Side-chain changes in a minibinder against a Vibrio Smr domain-containing protein

The target was an Smr domain-containing protein from Vibrio, with this sequence: MLLESIRAATYEPAIRFKTDVTEARQRVVDFAIAEVRKKAEQGETVTVLTLDHIVNARYRLVDWLRSYFIKEGFSFSVSSTPERVTVIIRW

The starting binder had this sequence: NSPRTRFRIRLIKIIIRLIARLPGKYKELKELRPKYGEKARRLRRFEERGEDETEGGREAQREVRYWRSKVHNVESEIRQIFGNILFDLPDL

A model of the two together, with the target as the first chain:
């Protein structure tokens, strides 16, 4: 099927990245949860995470983090500089 | 020359920049931790005398919280530098 072949060629890096993406996304969520817990243990109600734009763009990390933390009831906002993406998680 | 090779080169550059930030962050901790320790010892002296609920004791508590927060923020930054490196490594 031509369309499937075109999609496979288009997504060959993405298919490989999709396998890596799932693992990378889970590790970022686990890392973020650990930071949230450490800040909560310190008596704070906010944590700030920074990510590189290139890595975020490749794995869509910010979108995945937003989906997870919004679903869990946290406040979630994003700001960015030319160099970095900053995620702000509040509870 | 391949797109994958160009991506790996960009990741290596990112990792190098992340590593380059570590000496400065450890220098900050080296300066901050003794300050926190000084304030913590001062508060402990108020507590040992039963004076932690005095004006001086409350000021000592505020100082400890302030310097503890500064230390914890730098520690978080260091953890995040290592975390970002670990996010990048599997793609090399």
């Amino acid at each position: 099927m031509l369309l499937e072949s075109i999609r496979a060629a288009t997504y060959e890096p993405a298919i490989r990245f999709k396998t890596d993406v799932t693992e990378a996304r889970q590790r970022v969520v686990d890392f973020a949860i650990a930071e949230v817990r450490k800040k909560a243990e310190q008596g704070e109600t906010v944590t700030v995470l920074t990510l590189d734009h290139i890595v975020n763009a490749r794995y869509r990390l910010v979108d995945w983090l937003r989906s997870y933390f919004i679903k869990e009831g946290f406040s979630f906002s994003v700001s960015s500089t030319p160099e970095r993406v900053t995620v702000i998680i509040r509870w | 020359n391949s797109p994958r090779t160009r991506f790996r080169i960009r990741l290596i550059k990112i990792i190098i920049r992340l590593i380059a930030r570590l000496p400065g962050k450890y220098k900050e901790l080296k300066e901050l931790r003794p300050k926190y320790g000084e304030k913590a010892r001062r508060l402990r002296r108020f507590e040992e005398r039963g004076e932690d609920e005095t004006e001086g004791g409350r000021e000592a508590q505020r100082e400890v919280r302030y310097w503890r927060s500064k230390v914890h923020n730098v520690e978080s930054e260091i953890r995040q530098i290592f975390g970002n490196i670990l996010f990048d490594l599997p793609d090399l």

Nothing here was measured; every structure and every effect on binding was predicted.

The first variant changed the binder's histidine 72 to glutamine and glutamine 80 to methionine, and was predicted to bind far less tightly. In the parent, His72 hydrogen-bonded to target Gln42, while Gln80 lay against target Phe31 and Leu49 and bonded to the backbone of Val48 and Thr50. Methionine cannot replace those amide bonds, but the variant could not be placed reliably on the target, and neither change could be blamed alone.

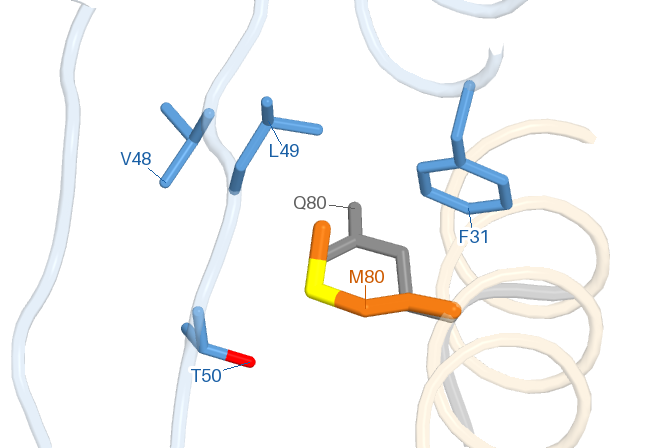
Binder glutamine 80 to methionine, with the old side chain gray, the new one orange, and target Phe31, Val48, Leu49 and Thr50 blue. The close-ups each come from a single predicted structure, whose polar contacts are dashed; the description keeps to bonds found in a majority of the models.

When the binder took on arginine 79 to lysine, its predicted engagement with the target was severely impaired. Arg79 had formed a salt bridge with target Glu35 and rested against Lys38 despite their like charges. Lysine kept the charge but gave no dependable model of the complex, suggesting that arginine's reach or its broad guanidinium group mattered.

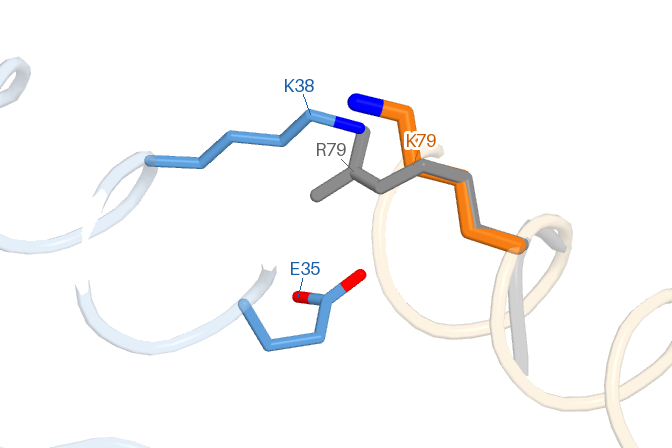
Arginine 79 to lysine, beside target Glu35 and Lys38.

For the variant with glutamine 80 to tryptophan and glycine 83 to isoleucine, the computed strength of binding shrank sharply. Gly83 had only grazed target Phe31, whereas Gln80 had bonded to the backbone of a target strand. Losing that amide again was a plausible cause, although the binder's position was too uncertain to show what either new side chain did.

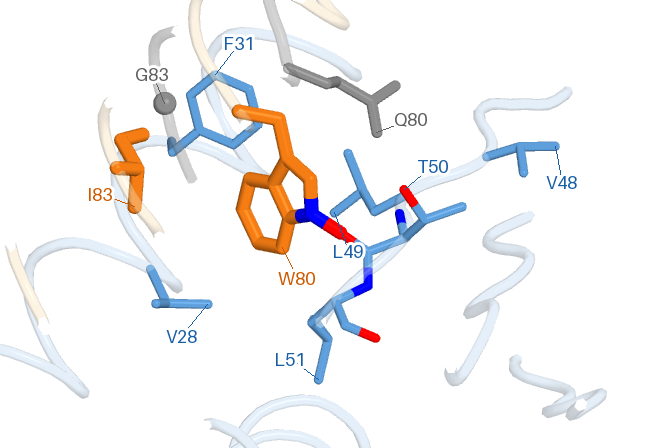
Glutamine 80 to tryptophan and glycine 83 to isoleucine, near target Val28, Phe31 and Val48 through Leu51.

With arginine 10 to proline, predicted binding was essentially unaffected, and the parent was retained. Arg10's contact with target Ile54 disappeared, as did binder Asp91's bonds to target Arg58 and Tyr59. Proline usually disturbs a helix, but new contacts may have compensated: binder Ile9 reached target Ile54, and binder Arg17 paired with target Asp52.

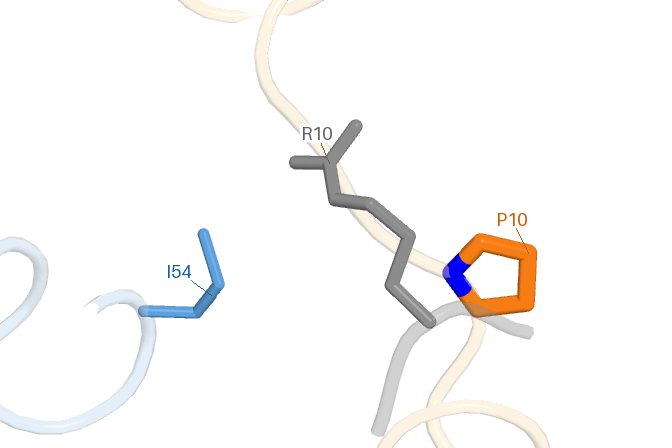
Arginine 10 to proline, beside target Ile54.

Changing glycine 83 to phenylalanine left the binder gripping the target far more tightly in the prediction, and this variant became the parent. Where glycine had offered no side chain, the ring lay against Arg27, Val28 and Phe31 on a target helix. It probably filled an empty space and buried nonpolar surface. Nearby, binder Phe87 traded target Phe31 for Ala24, and farther along the helix binder Ser69 gained a hydrogen bond to target Glu44.

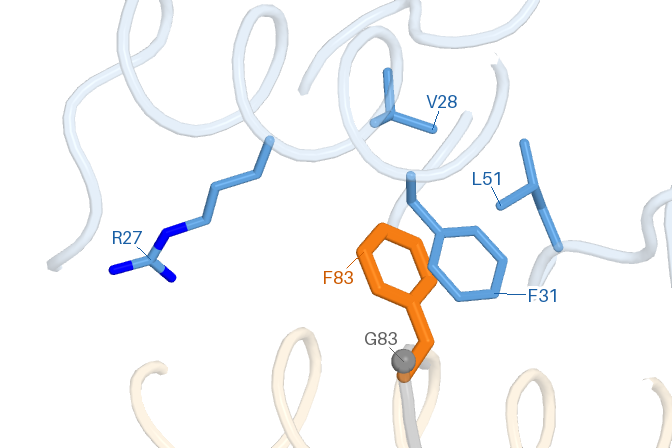
Glycine 83 to phenylalanine, with target Arg27, Val28, Phe31 and Leu51.

When the binder took on leucine 11 to tyrosine and leucine 18 to phenylalanine, its modelled engagement was impaired. Leu11 had rested on target Ile54, but Tyr11 found no lasting partner. Phe18 pressed on target Asp52, which Leu18 had only brushed. The binder shifted, and its Phe7 also left target Ile54. Exchanging nonpolar contacts for a ring against a carboxylate was probably a poor trade.

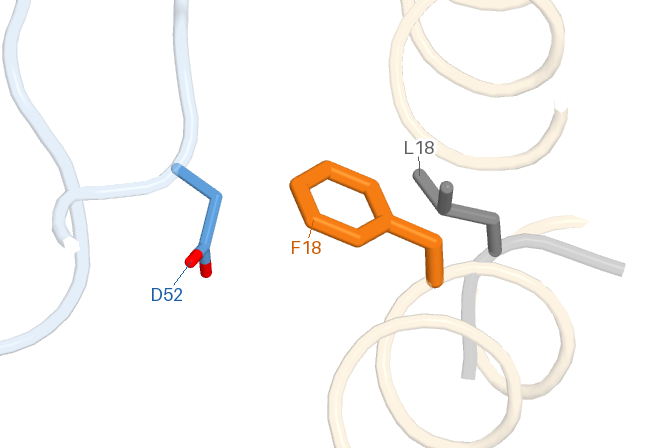
Leucine 18 to phenylalanine, beside target Asp52.

For the variant with serine 76 to valine and phenylalanine 83 to tryptophan, the expected strength of binding fell steeply. No trustworthy arrangement of the complex emerged. Valine could not supply Ser76's hydrogen bond to target Glu35, and tryptophan may have been too large for the space beside target Val28 and Phe31. Either change, or both, could have been responsible.

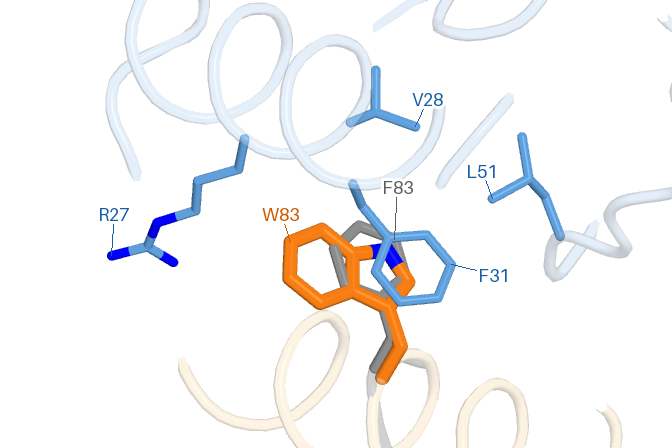
Phenylalanine 83 to tryptophan, with target Arg27, Val28, Phe31 and Leu51.

With arginine 10 to phenylalanine and aspartate 91 to tyrosine, predicted binding suffered. Phe10 touched target Ile54, as arginine had. Asp91 had hydrogen-bonded to target Tyr59 and the backbone of Lys18, whereas Tyr91 simply leaned on target Asp20 and Tyr59. The lost bonds were one possible cause, though the bulk of either new ring could also have mattered.

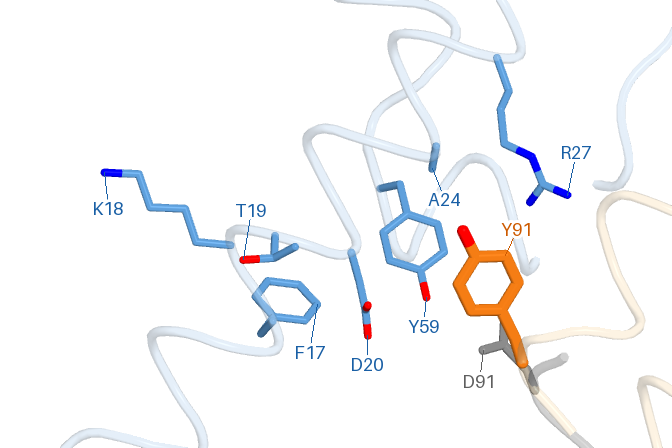
Aspartate 91 to tyrosine, near target Lys18, Asp20 and Tyr59.

Changing aspartate 88 to leucine and proline 90 to aspartate was predicted to leave the binder holding the target more tightly, and both changes were carried forward. Asp88 had sat close to the like charge of target Asp52; leucine removed that repulsion and met target Val55. Pro90 had scarcely reached target Lys18 and Thr19, while Asp90 formed a salt bridge with target Arg27. Both changes made chemical sense, but their shares of the gain could not be separated.

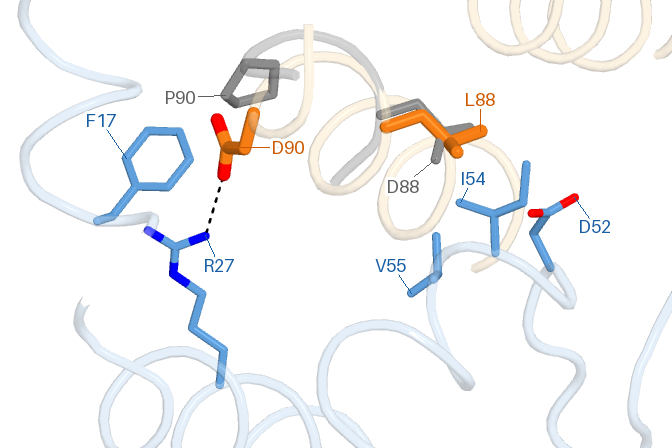
Aspartate 88 to leucine and proline 90 to aspartate, near target Arg27, Asp52, Ile54 and Val55.

When the binder took on phenylalanine 83 to isoleucine and leucine 92 to glutamate, its computed engagement weakened. In this parent Phe83 touched target Arg27, Val28, Phe31 and Leu51, but Ile83 reached only Phe31. Binder Asp91 also lost its bond to target Tyr59. Position 92, in a loop, went from no regular contact to grazing target Arg16, so the shorter, branched side chain at 83 seemed the likelier cause.

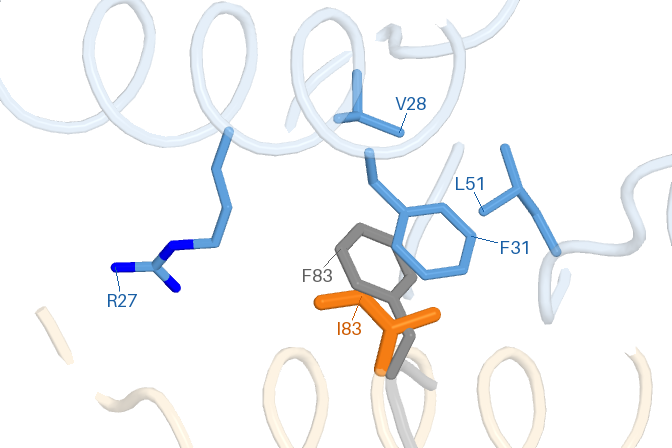
Phenylalanine 83 to isoleucine, with target Arg27, Val28, Phe31 and Leu51.

For the variant with isoleucine 14 to serine and phenylalanine 87 to tyrosine, the predicted strength of binding grew, making it the new parent. Position 14 gave up packing against target Ile54 for a hydrogen bond to Asp52. Tyr87 kept the ring's contacts with target Ala24, Val55, Tyr59 and Leu61, lost the one with Arg27, and added hydrogen bonds to the backbone of Ala24 and Val28. Each new hydroxyl apparently found a partner, and either could have supplied the benefit.

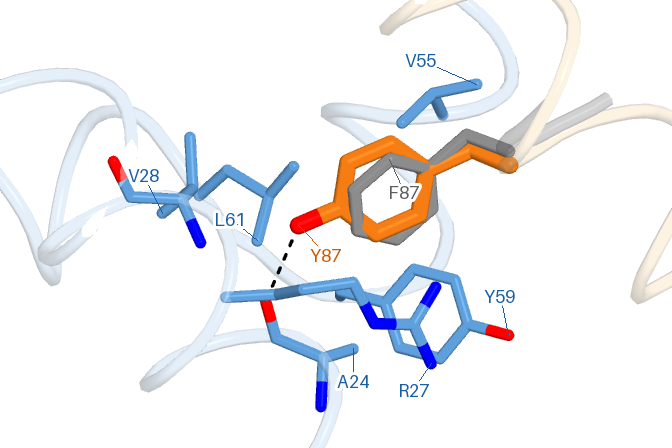
Phenylalanine 87 to tyrosine, among target Ala24, Arg27, Val28, Val55, Tyr59 and Leu61.

With arginine 10 to serine and phenylalanine 83 to leucine, modelled binding was about the same, and neither change was kept. Ser10 retained little of arginine's contact with target Ile54. Leu83 lost target Val28 but still reached Arg27 and Phe31. Spanning both may explain why leucine was tolerated where its isomer isoleucine had accompanied a loss.

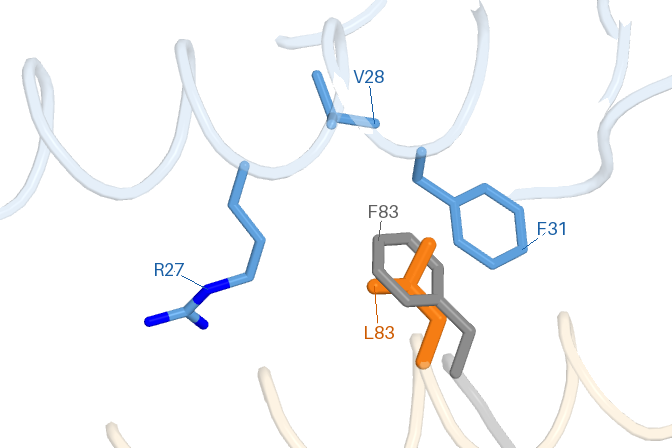
Phenylalanine 83 to leucine, with target Arg27, Val28 and Phe31.

Changing serine 14 to asparagine and leucine 18 to arginine left the binder less tightly bound in the prediction. Asn14 lost serine's hydrogen bond to target Asp52. Arg18 formed a salt bridge with that aspartate, where Leu18 had made no consistent contact, but binder Leu88 came away from target Asp52 and Ile54. The new charge pair apparently did not repay the lost bond and packing.

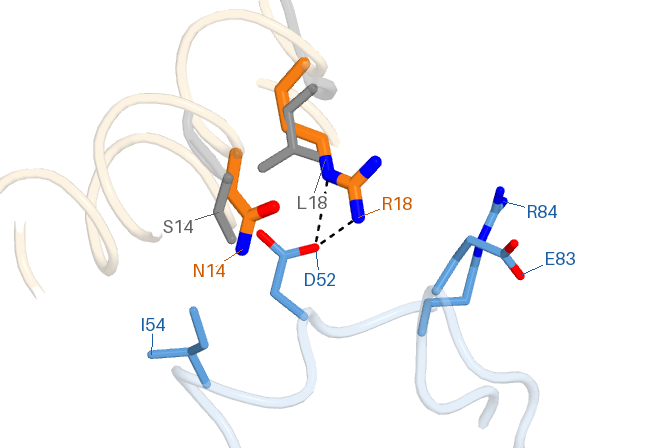
Serine 14 to asparagine and leucine 18 to arginine, near target Asp52, Ile54, Glu83 and Arg84.

When the binder took on phenylalanine 83 to glutamine, its expected engagement was impaired. Gln83 still touched target Phe31 but no longer Arg27 or Val28. Because this change came alone, it was direct evidence about position 83, suggesting that a flexible polar amide covered this largely nonpolar patch less well than a ring.

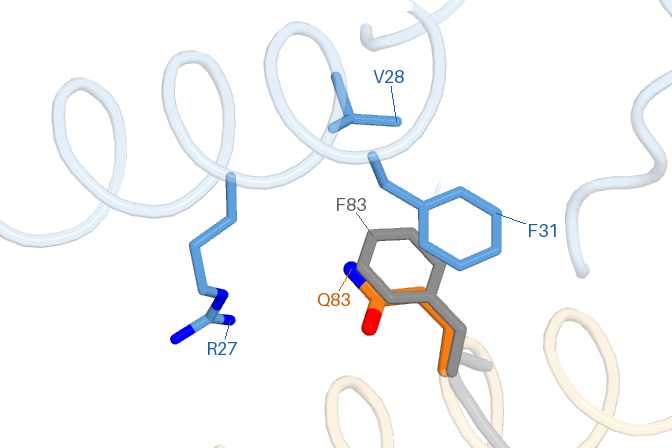
Phenylalanine 83 to glutamine, with target Arg27, Val28 and Phe31.

For the variant with arginine 79 to leucine and phenylalanine 83 to tyrosine, the computed strength of binding shrank greatly. Both new side chains touched only target Phe31. Position 79 lost its salt bridge to target Glu35 and its packing against Lys38, position 83 lost target Arg27 and Val28, and binder Tyr87 left target Leu61. The missing charge pair and a poorly accommodated hydroxyl were both plausible causes.

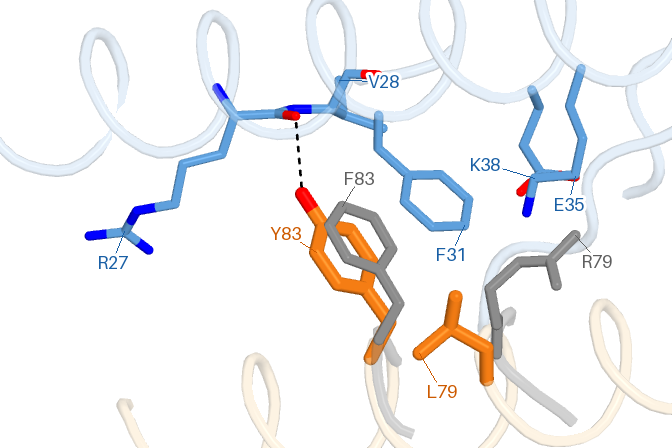
Arginine 79 to leucine and phenylalanine 83 to tyrosine, with target Arg27, Val28, Phe31, Glu35 and Lys38.

With leucine 11 to asparagine and phenylalanine 83 to aspartate, predicted binding suffered badly. The binder sat differently on the target. Asn11 lacked leucine's contact with target Ile54, and Asp83 abandoned the patch around target Phe31, making a backbone hydrogen bond to target Arg60 instead. Burying a charge is costly, and making both nonpolar side chains polar probably undermined the original arrangement.

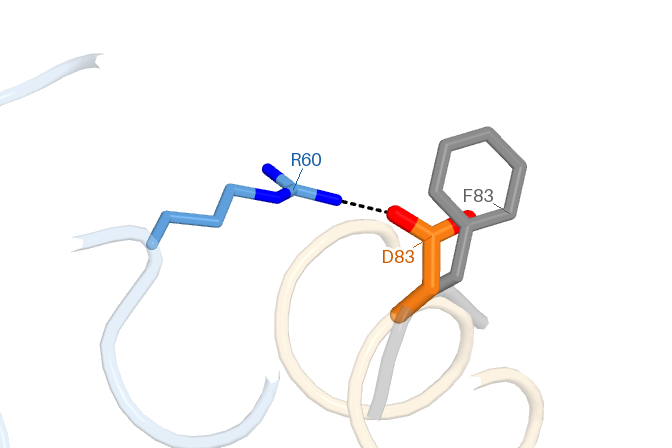
Phenylalanine 83 to aspartate, with target Arg60.

Changing lysine 35 to methionine and aspartate 91 to leucine was predicted to leave the binder bound about as tightly, so the parent stayed. Binder position 35 had no lasting target contact in either form. Leu91 gave up the salt bridge to target Arg58 and the hydrogen bond to Tyr59 but lay against both residues, while binder Leu88 lost target Ile54. Packing seemed able to replace the polar bonds, so their loss alone was unlikely to explain the earlier Tyr91 variant.

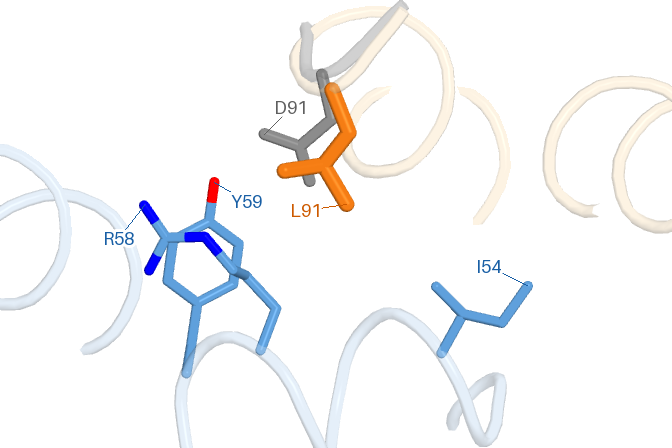
Aspartate 91 to leucine, near target Ile54, Arg58 and Tyr59.

When the binder took on arginine 79 to isoleucine and phenylalanine 83 to tyrosine, its modelled engagement was greatly impaired. Again both positions kept only target Phe31, and the salt bridge to Glu35 vanished. Binder His72 moved its hydrogen bond from target Gln42 to Glu35, while binder Gln80 and Tyr87 lost their bonds to the target backbone at Val48 and Val28, respectively. Since Tyr83 never appeared with Arg79 intact, its own cost remained unknown.

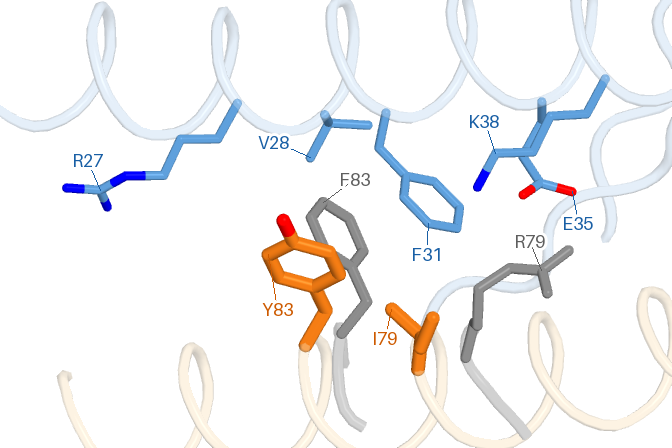
Arginine 79 to isoleucine and phenylalanine 83 to tyrosine, with target Arg27, Val28, Phe31, Glu35 and Lys38.

The best design overall carried Ser14, Phe83, Tyr87, Leu88 and Asp90, and was predicted to bind far more tightly than the start, with a confidently modelled interface. Its sequence was: NSPRTRFRIRLIKSIIRLIARLPGKYKELKELRPKYGEKARRLRRFEERGEDETEGGREAQREVRYWRSKVHNVESEIRQIFFNILYLLDDL

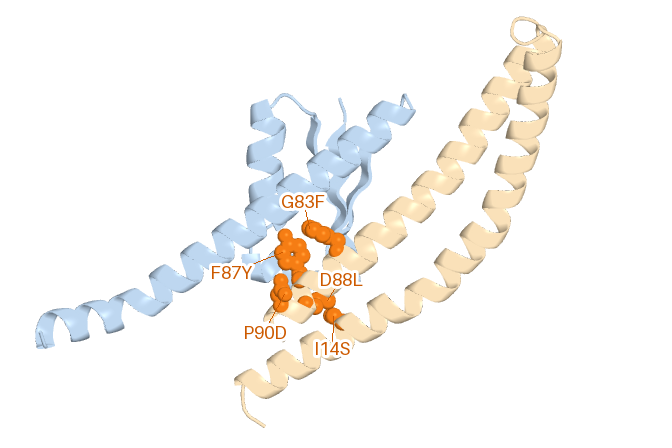
The whole final complex, with the target pale blue, the binder pale orange and side chains that differ from the start as orange spheres.

Taken together, the predictions favored a binder whose second helix carried most of the interface. The clearest preference was at position 83, for a nonpolar side chain able to span target Arg27 and Phe31. Phenylalanine served, and leucine was tolerated in a paired change. At 87 the favored design had a tyrosine that packed among target Ala24, Val55, Tyr59 and Leu61 while bonding to the target backbone.

Around this core, the predictions favored matched polar groups: arginine at 79 and serine at 76 facing target Glu35, glutamine at 80 and asparagine at 84 bonding to the target backbone around Thr50, and aspartate at 90 facing target Arg27. Leucine at 88 suited target Val55 and avoided a like charge beside Asp52. On the binder's first helix, Phe7 and Leu11 covered target Ile54, and Ser14 bonded to target Asp52. Of these surrounding preferences, only Arg79 was tested alone. Binder positions 10 and 91 tolerated some substitutions.

The predictions disfavored glycine or glutamine at 83 and even the conservative lysine at 79. Paired changes also argued, less directly, against isoleucine, aspartate, tyrosine or tryptophan at 83, against nonpolar residues at 79, and against replacing the binder's Gln80 or Leu11.